# An antibody Fv against a TfoX N-terminal domain-containing protein

The starting design is an antibody Fv whose heavy-chain loops rest on a mostly helical face of a TfoX N-terminal domain-containing protein from Actinomycetes.

Target: MTPDDLFDAIADELASTGVTTGAMFGKRSLHAHGKAVACLKDHELAFRLGRDTPAHHDALQLPGAHLFDPSGKGRPFKDWVAVPDAHAAAWPELAETARDTA

Starting design: VH: QVQLVQSGAEVKKPGSSVKVSCKASGYNIVLRPTSWVRQAPGQGLEWIGGILSILGKINYNAKFQGRVTITVDKSTTTAYMELSSLRSEDTAVYFCARLSYRMSWNAMAVWGQGTTVTVSS VL: DIQMTQSPSSLSASVGDRVTITCKASQSIGTNLAWYQQKPGKAPKFLIYAASNLQSGVPDRFSGSGSGTDFTLTISSLQPEDFATYFCQQESNGLVTFGQGTKLEIK

Computed backbone of the complex, before any changes:
Amino acid sequence: MTPDDLFDAIADELASTGVTTGAMFGKRSLHAHGKAVACLKDHELAFRLGRDTPAHHDALQLPGAHLFDPSGKGRPFKDWVAVPDAHAAAWPELAETARDTA
Amino acid sequence: QVQLVQSGAEVKKPGSSVKVSCKASGYNIVLRPTSWVRQAPGQGLEWIGGILSILGKINYNAKFQGRVTITVDKSTTTAYMELSSLRSEDTAVYFCARLSYRMSWNAMAVWGQGTTVTVSS
Amino acid sequence: DIQMTQSPSSLSASVGDRVTITCKASQSIGTNLAWYQQKPGKAPKFLIYAASNLQSGVPDRFSGSGSGTDFTLTISSLQPEDFATYFCQQESNGLVTFGQGTKLEIK
């Protein structure tokens, strides 16, 4: 199962709740309420969780998770946590949380 | 709505097998872990095993290893638990449940209604 | 494997009482502990996750505490609908264990 396959399955599951697919920085993204809430970059899915939420703190505790830095220039998006596919079991619920936080 | 609906009650003879179904609605069963739990009359909850189909991950309680098979059918959004070589002590209510897979915890947030399996001679 | 031991195994109490049920893990599980309520003939009802967080729709008279090996479920003022059996549950490395249960009966 590739990151793209899992992204597609998550998007399909959440579509009935108004989540759509789109692009962000040339990368595949999920959108809720007109806002990007998840972004697939290489082997990581990044989630807009909000910097002062329990979900944000808990996601950062996953080994290899980090603040999302799409440019690579050391200016990460503080509200977004990038979660490696080693923790792909958590991606569906993180996507729901990001949808609900939007 | 997220819902798990299980197959009906079964009466089985010792030495036979039972296959209980658990149909999911309101979510994609392949994306979320499904767990199986049983409860013998007057007893506590006993975990049997679980599956996260999209990652190919299956875990069984060692007590049941070799007698239990847990599967998921994506096309019908249904999980199955098959228990073979049945004995009278396998008489129980069998539940399926969806694990809530959040960060540092895994709990069974949604439960099926239960399937009574009676094993008697 | 991790074993979960609940105390007491049964308990009689009156409406309005404060009730405490404990759960001990045989080794540290951090806060990866859930609590369930079960009434006869019904599936368990999910109450608390991550040791202390109430599931949506659970009355605030329920609370959970603990980390590591020692955990507590508290009902601050017992109501008639709270008479049930309570189970703790842990998960570690994809393996799940329940406590043996605590039956809470009306006095």

Every structure and outcome here reflects a computational prediction, not an experiment. Numbering is sequential along each chain, and binder residues are marked heavy or light.

In CDR-H1, heavy Leu31 lies against target Ala9, Ile10, Glu13 and Pro92, while heavy Arg32 forms salt bridges with target Glu13 and Glu96. CDR-H2 covers target Met1, Leu6, Ala88 and Ala89. In CDR-H3, heavy Tyr101 and Arg102 meet target Glu93.

## CDR-H2, CDR-H3 and the target's alanine patch

What does heavy p.Tyr101Asn/p.Met103Leu do? Predicted binding is essentially unchanged, so the starting design stays. Heavy Asn101 gives up target Ala90 but hydrogen-bonds to the backbone of target Ala89. Heavy Leu103 trades target Ala55 and Leu94 for Ala59 and Leu62.

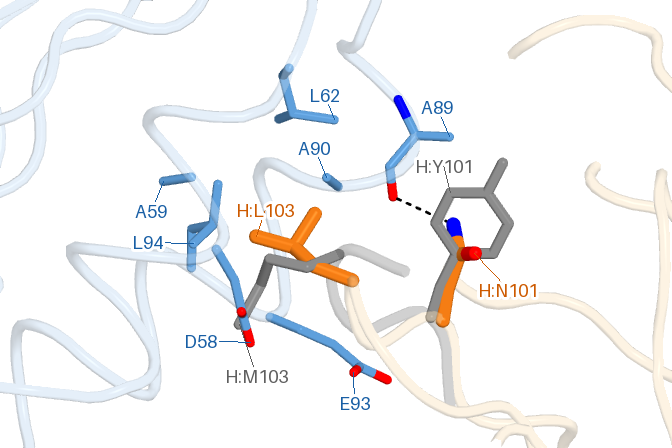
Heavy p.Tyr101Asn/p.Met103Leu, with old side chains gray, new ones orange and target residues, including Asp58, Ala89 and Glu93, blue. Each close-up shows one of several predicted models, with close polar atoms joined by dashes; the discussion ignores those that don't recur across predictions.

How does heavy p.Leu55Met/p.Tyr101Lys fare? It comes out far behind in the prediction. The original side chains together cover target Ala88, Ala89 and Ala90, whereas the mutant has no reliable placement. Lysine may suit this nonpolar patch poorly, though either edit could be responsible.

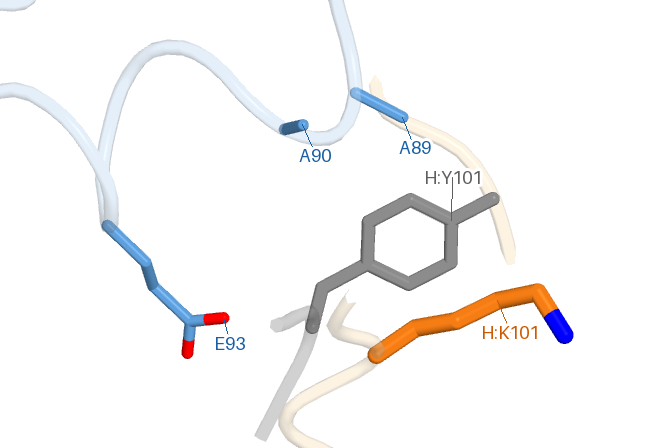
Heavy p.Tyr101Lys beside target Ala89, Ala90 and Glu93.

What follows from heavy p.Ile54Val with light p.Ser92Glu? Predicted binding is improved, making this the best design so far. Heavy Val54 draws back from target Met1 and Leu6, heavy Met103 loses target Leu94, and light position 92 has no consistent contact before or after. These contacts do not explain the gain.

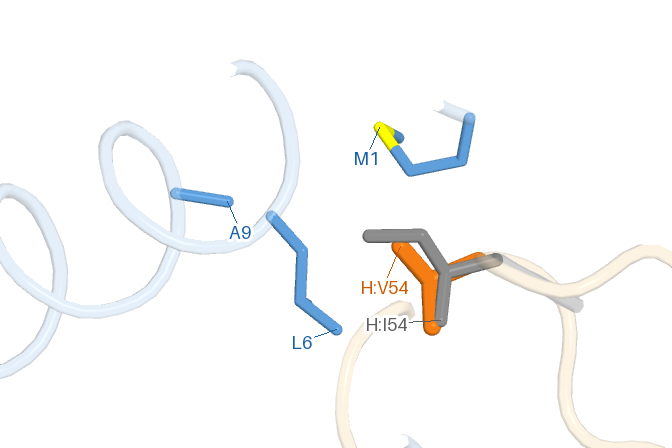
Heavy p.Ile54Val near target Met1, Leu6 and Ala9.

Where does heavy p.Leu55Tyr/p.Tyr101Ser lead? Predicted binding is much weaker. Both edits replace residues touching target Ala89, and no dependable arrangement emerges. Crowding by tyrosine or lost coverage with serine could account for this.

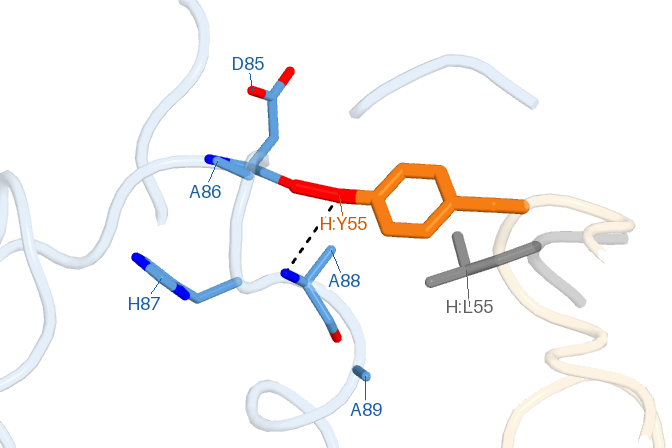
Heavy p.Leu55Tyr beside target His87, Ala88 and Ala89.

What about heavy p.Asn28Asp/p.Tyr101Arg? The pair is predicted to be very harmful, leaving the binder's position uncertain. Heavy Asn28 lies against target Glu13, which might repel aspartate, while arginine would bring charge to the alanine patch.

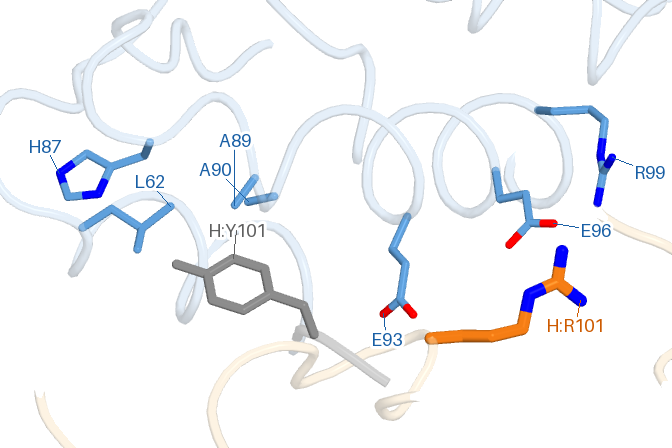
Heavy p.Tyr101Arg, overlaid on the earlier pose, near target Ala89, Ala90 and Glu93.

## CDR-H1 and the tip of CDR-H3

How does heavy p.Leu31Asp/p.Arg32Tyr compare? The predicted effect is strongly negative, and the mutant cannot be placed with confidence. It plausibly suffers from putting an acid beside target Ile10 and Glu13 while removing the salt bridge to target Glu96.

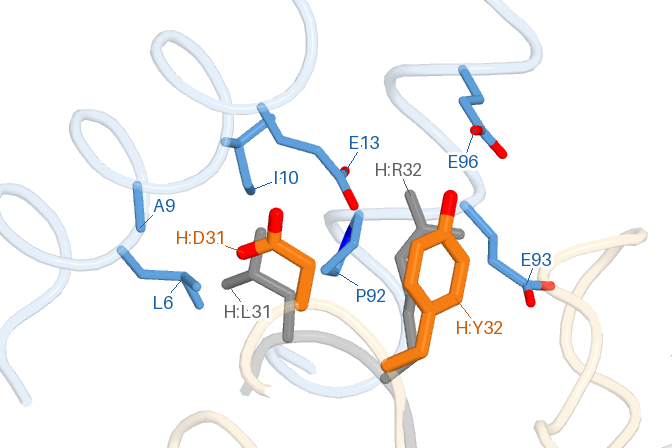
Heavy p.Leu31Asp/p.Arg32Tyr, overlaid on the earlier pose, near target Ile10, Glu13 and Glu96.

What happens with heavy p.Leu31Lys/p.Met103Lys? Predicted binding is greatly reduced, with no trustworthy pose. Heavy Leu31 sits against target Ile10 and Pro92, and heavy Met103 grazes target Leu62. Despite nearby acids, these nonpolar spots may be poor homes for lysine.

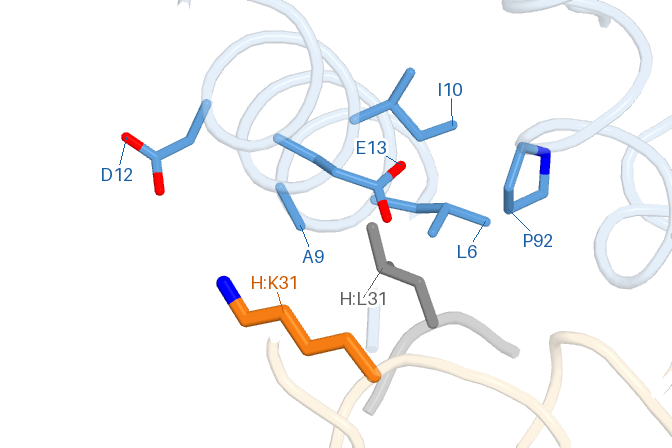
Heavy p.Leu31Lys, overlaid on the earlier pose, near target Ile10, Glu13 and Pro92.

What does heavy p.Met103Gln/p.Ser104Gly bring? This mutant comes out behind in the prediction. Old and new residues alike only brush the target around Leu62, but the binder moves: heavy Tyr101 gains target His87, and heavy Leu52 loses target Ala89. Glycine may loosen the loop.

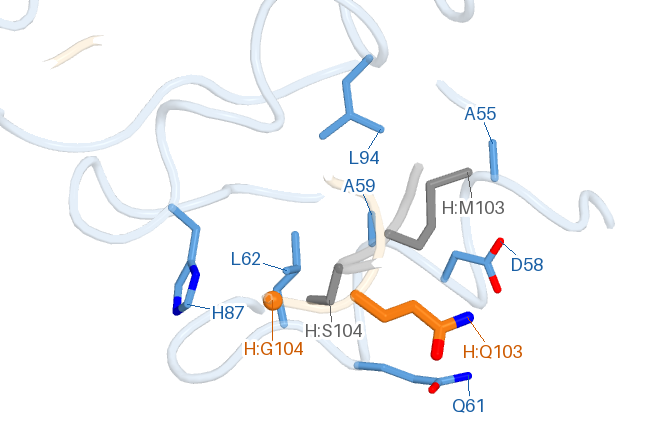
Heavy p.Met103Gln/p.Ser104Gly near target Asp58, Gln61, Leu62 and His87.

And heavy p.Val54Ile/p.Met103Gly? It is predicted to be harmless, without a clear gain, and is not kept. Heavy Ile54 regains target Met1 and Leu6, and a shift settles heavy Trp105 on target Ala89 and Ala90. Heavy Gly103 hardly reaches the target, suggesting that the methionine is dispensable.

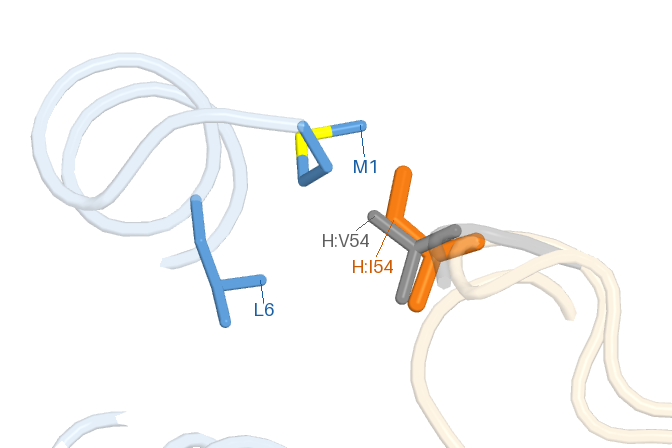
Heavy p.Val54Ile beside target Met1 and Leu6.

What comes of heavy p.Leu31Ile/p.Leu99Asp? Predicted binding is stronger, and both edits join the best design so far. Heavy Ile31 keeps leucine's contacts and adds target Leu6 and Ala9, so its branching may fit this hydrophobic patch better. Heavy Asp99 only skims target Glu93, while heavy Arg102 regains a hydrogen bond to target Thr97. Neither edit can be credited alone.

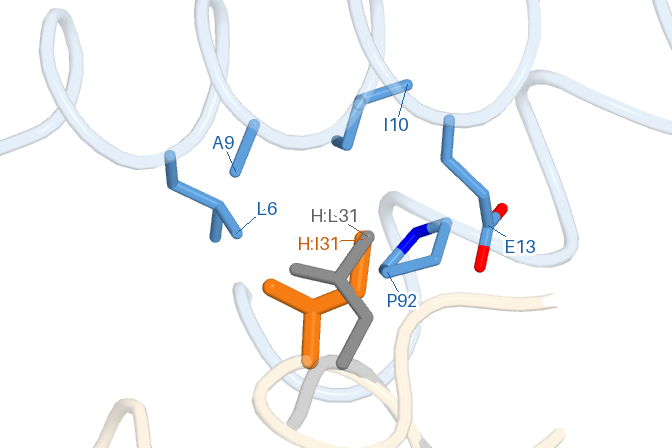
Heavy p.Leu31Ile among target Leu6, Ala9, Ile10, Glu13 and Pro92.

How does heavy p.Leu52Ile/p.Arg102Met turn out? The predicted effect is positive, and this becomes the best design so far. Heavy Ile52 eases off target Ala89, and heavy Met102 lacks arginine's salt bridge to target Glu93 and hydrogen bond to target Thr97. As the binder shifts, heavy Ile31 also loses target Ala9 and Ile10. However, heavy Tyr27 now meets target Glu13 and heavy Tyr101 hydrogen-bonds to target His87, which may outweigh the losses.

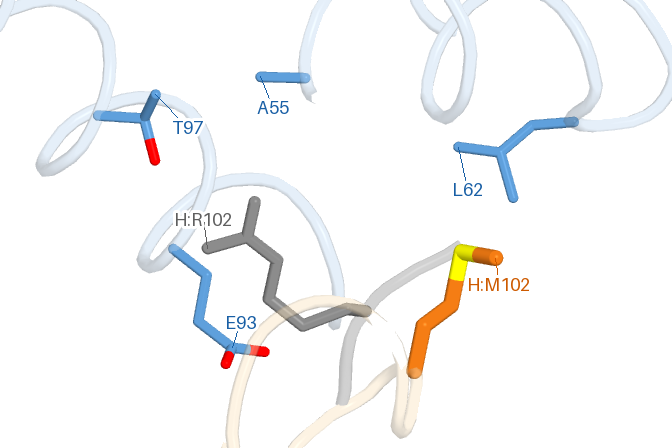
Heavy p.Arg102Met near target Leu62, Glu93 and Thr97.

## Around target Glu13, Glu93 and Glu96

What is the effect of heavy p.Arg32Phe/p.Ser100Arg? Predicted binding is far weaker. Heavy Phe32 touches target Glu13 but cannot replace the salt bridges to it and target Glu96. Heavy Arg100 loses serine's hydrogen bond to target Glu93, and the binder shifts. Positive charge seems useful only when well placed.

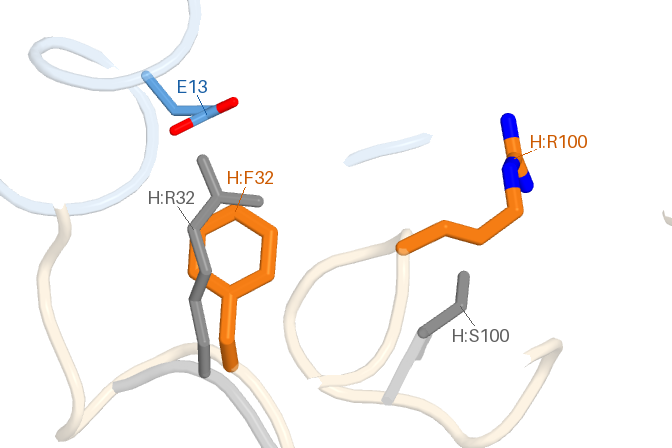
Heavy p.Arg32Phe/p.Ser100Arg with target Glu13, the old binder overlaid on the new pose.

Where does heavy p.Ile31Trp/p.Trp105Tyr land? It falls far behind in the prediction. Heavy Trp31 leaves target Met1 and Leu6 and reaches target Leu14 and Glu96. Heavy Trp105 spans target Asp58, Ala90, Glu93 and Leu94, whereas its replacement finds only target Pro54. Bulk at heavy position 31 may push the binder out of place.

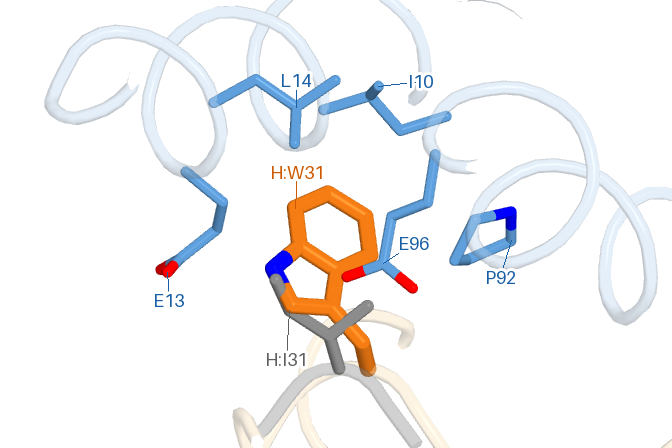
Heavy p.Ile31Trp near target Ile10, Leu14 and Glu96, the old binder overlaid on the new pose.

What about heavy p.Ile31Leu/p.Trp105Ser? Predicted binding is about the same, so neither edit is kept. Heavy Leu31 holds target Ala9 and Pro92, while heavy Ser105 surrenders most of tryptophan's contacts. Heavy Met102 settles against target Ala90 and Glu93, perhaps compensating.

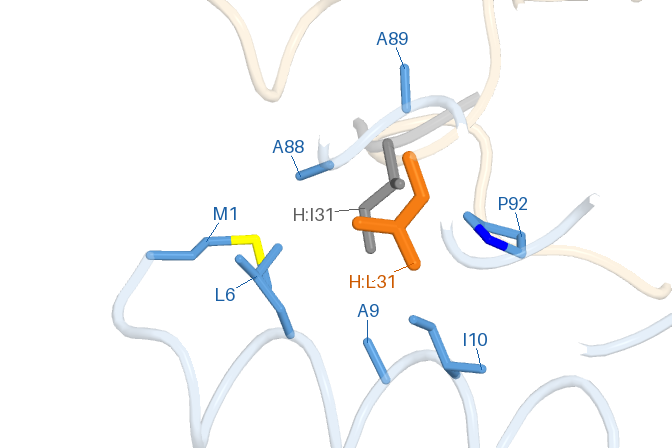
Heavy p.Ile31Leu among target Met1, Leu6, Ala9 and Pro92.

How does heavy p.Leu55Asp/p.Trp105Gln do? It comes out roughly level in the prediction and is not carried forward. Heavy Asp55 has little contact with target Ala89, and heavy Gln105 exchanges broad packing for a hydrogen bond to target Thr97. Heavy Ile31 recovers target Ala9 and Ile10, possibly offsetting the losses.

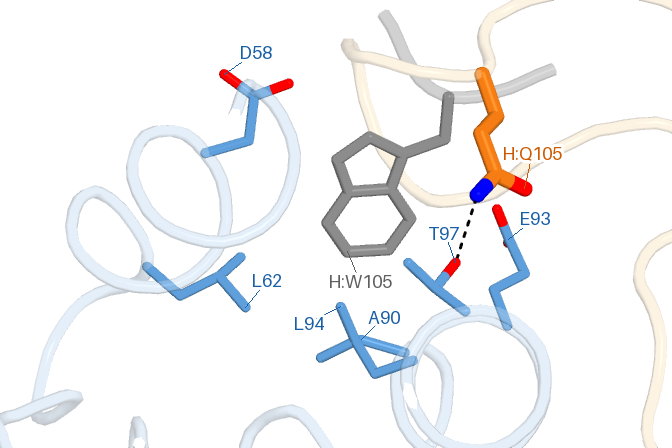
Heavy p.Trp105Gln near target Asp58, Glu93, Leu94 and Thr97.

What does heavy p.Ser100Gly/p.Tyr101Phe change? Predicted binding is sharply reduced. Each edit removes a hydroxyl, and the hydrogen bonds to target Glu93 and His87 disappear. In the shifted pose, heavy Phe101 has no stable contact, suggesting that polar groups help seat this loop.

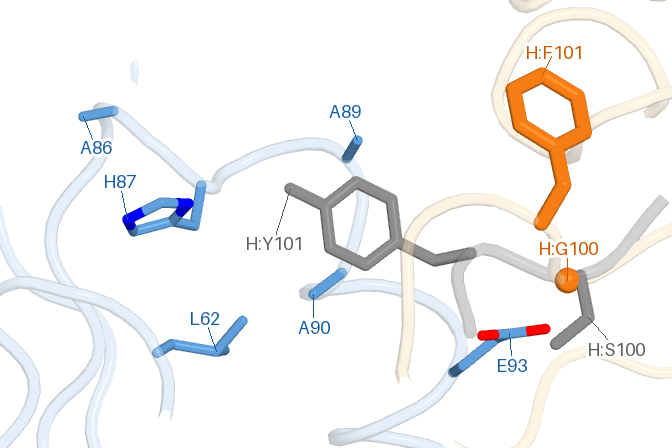
Heavy p.Ser100Gly/p.Tyr101Phe near target His87, Ala89, Ala90 and Glu93.

What results from heavy p.Arg32Glu/p.Trp105Asp? The predicted effect is severely negative, and no convincing pose forms. Heavy Arg32 pairs with target Glu13 and Glu96, and heavy Trp105 lies by target Asp58 and Glu93, so acids at these positions probably meet repulsion.

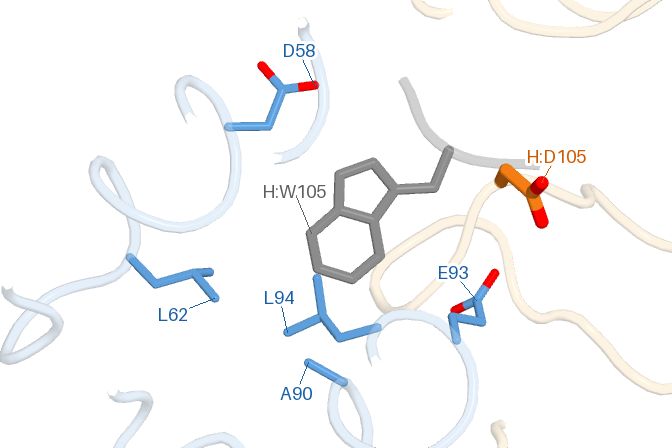
Heavy p.Trp105Asp, overlaid on the earlier pose, near target Asp58, Ala90 and Glu93.

## The whole interface

The best design overall carries heavy p.Leu31Ile/p.Leu52Ile/p.Ile54Val/p.Leu99Asp/p.Arg102Met and light p.Ser92Glu. It comes out far ahead of the start in the prediction, with a confidently modelled interface.

Its sequence: VH: QVQLVQSGAEVKKPGSSVKVSCKASGYNIVIRPTSWVRQAPGQGLEWIGGIISVLGKINYNAKFQGRVTITVDKSTTTAYMELSSLRSEDTAVYFCARDSYMMSWNAMAVWGQGTTVTVSS VL: DIQMTQSPSSLSASVGDRVTITCKASQSIGTNLAWYQQKPGKAPKFLIYAASNLQSGVPDRFSGSGSGTDFTLTISSLQPEDFATYFCQQEENGLVTFGQGTKLEIK

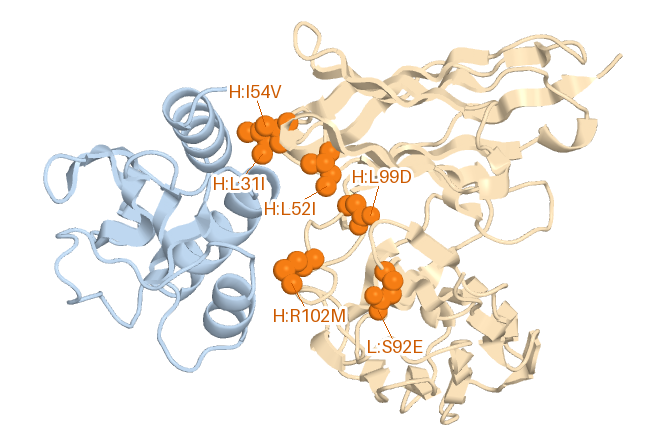
The final complex, with the target pale blue, the binder pale orange and side chains that differ from the start as orange spheres.

Because the edits come in pairs, preferences at single positions are inferences. In CDR-H1, the predictions favor a medium aliphatic residue, isoleucine or leucine, at heavy position 31 against target Pro92, and heavy Arg32 to pair with target Glu13 and Glu96. In CDR-H3, they favor neutral hydrogen-bonding side chains: heavy Ser100 for target Glu93, and heavy Tyr101 for target His87 and the alanine patch, where asparagine is tolerated in the starting background. Heavy Ser104 adds a hydrogen bond to target Asp58. Heavy positions 55, 102, 103 and 105 accept some variety, even though heavy Trp105 packs broadly.

The predictions argue against charge or great bulk at heavy position 31, losing heavy Arg32, a positive charge at heavy position 101, and removing the hydroxyls of heavy Ser100 and Tyr101 together.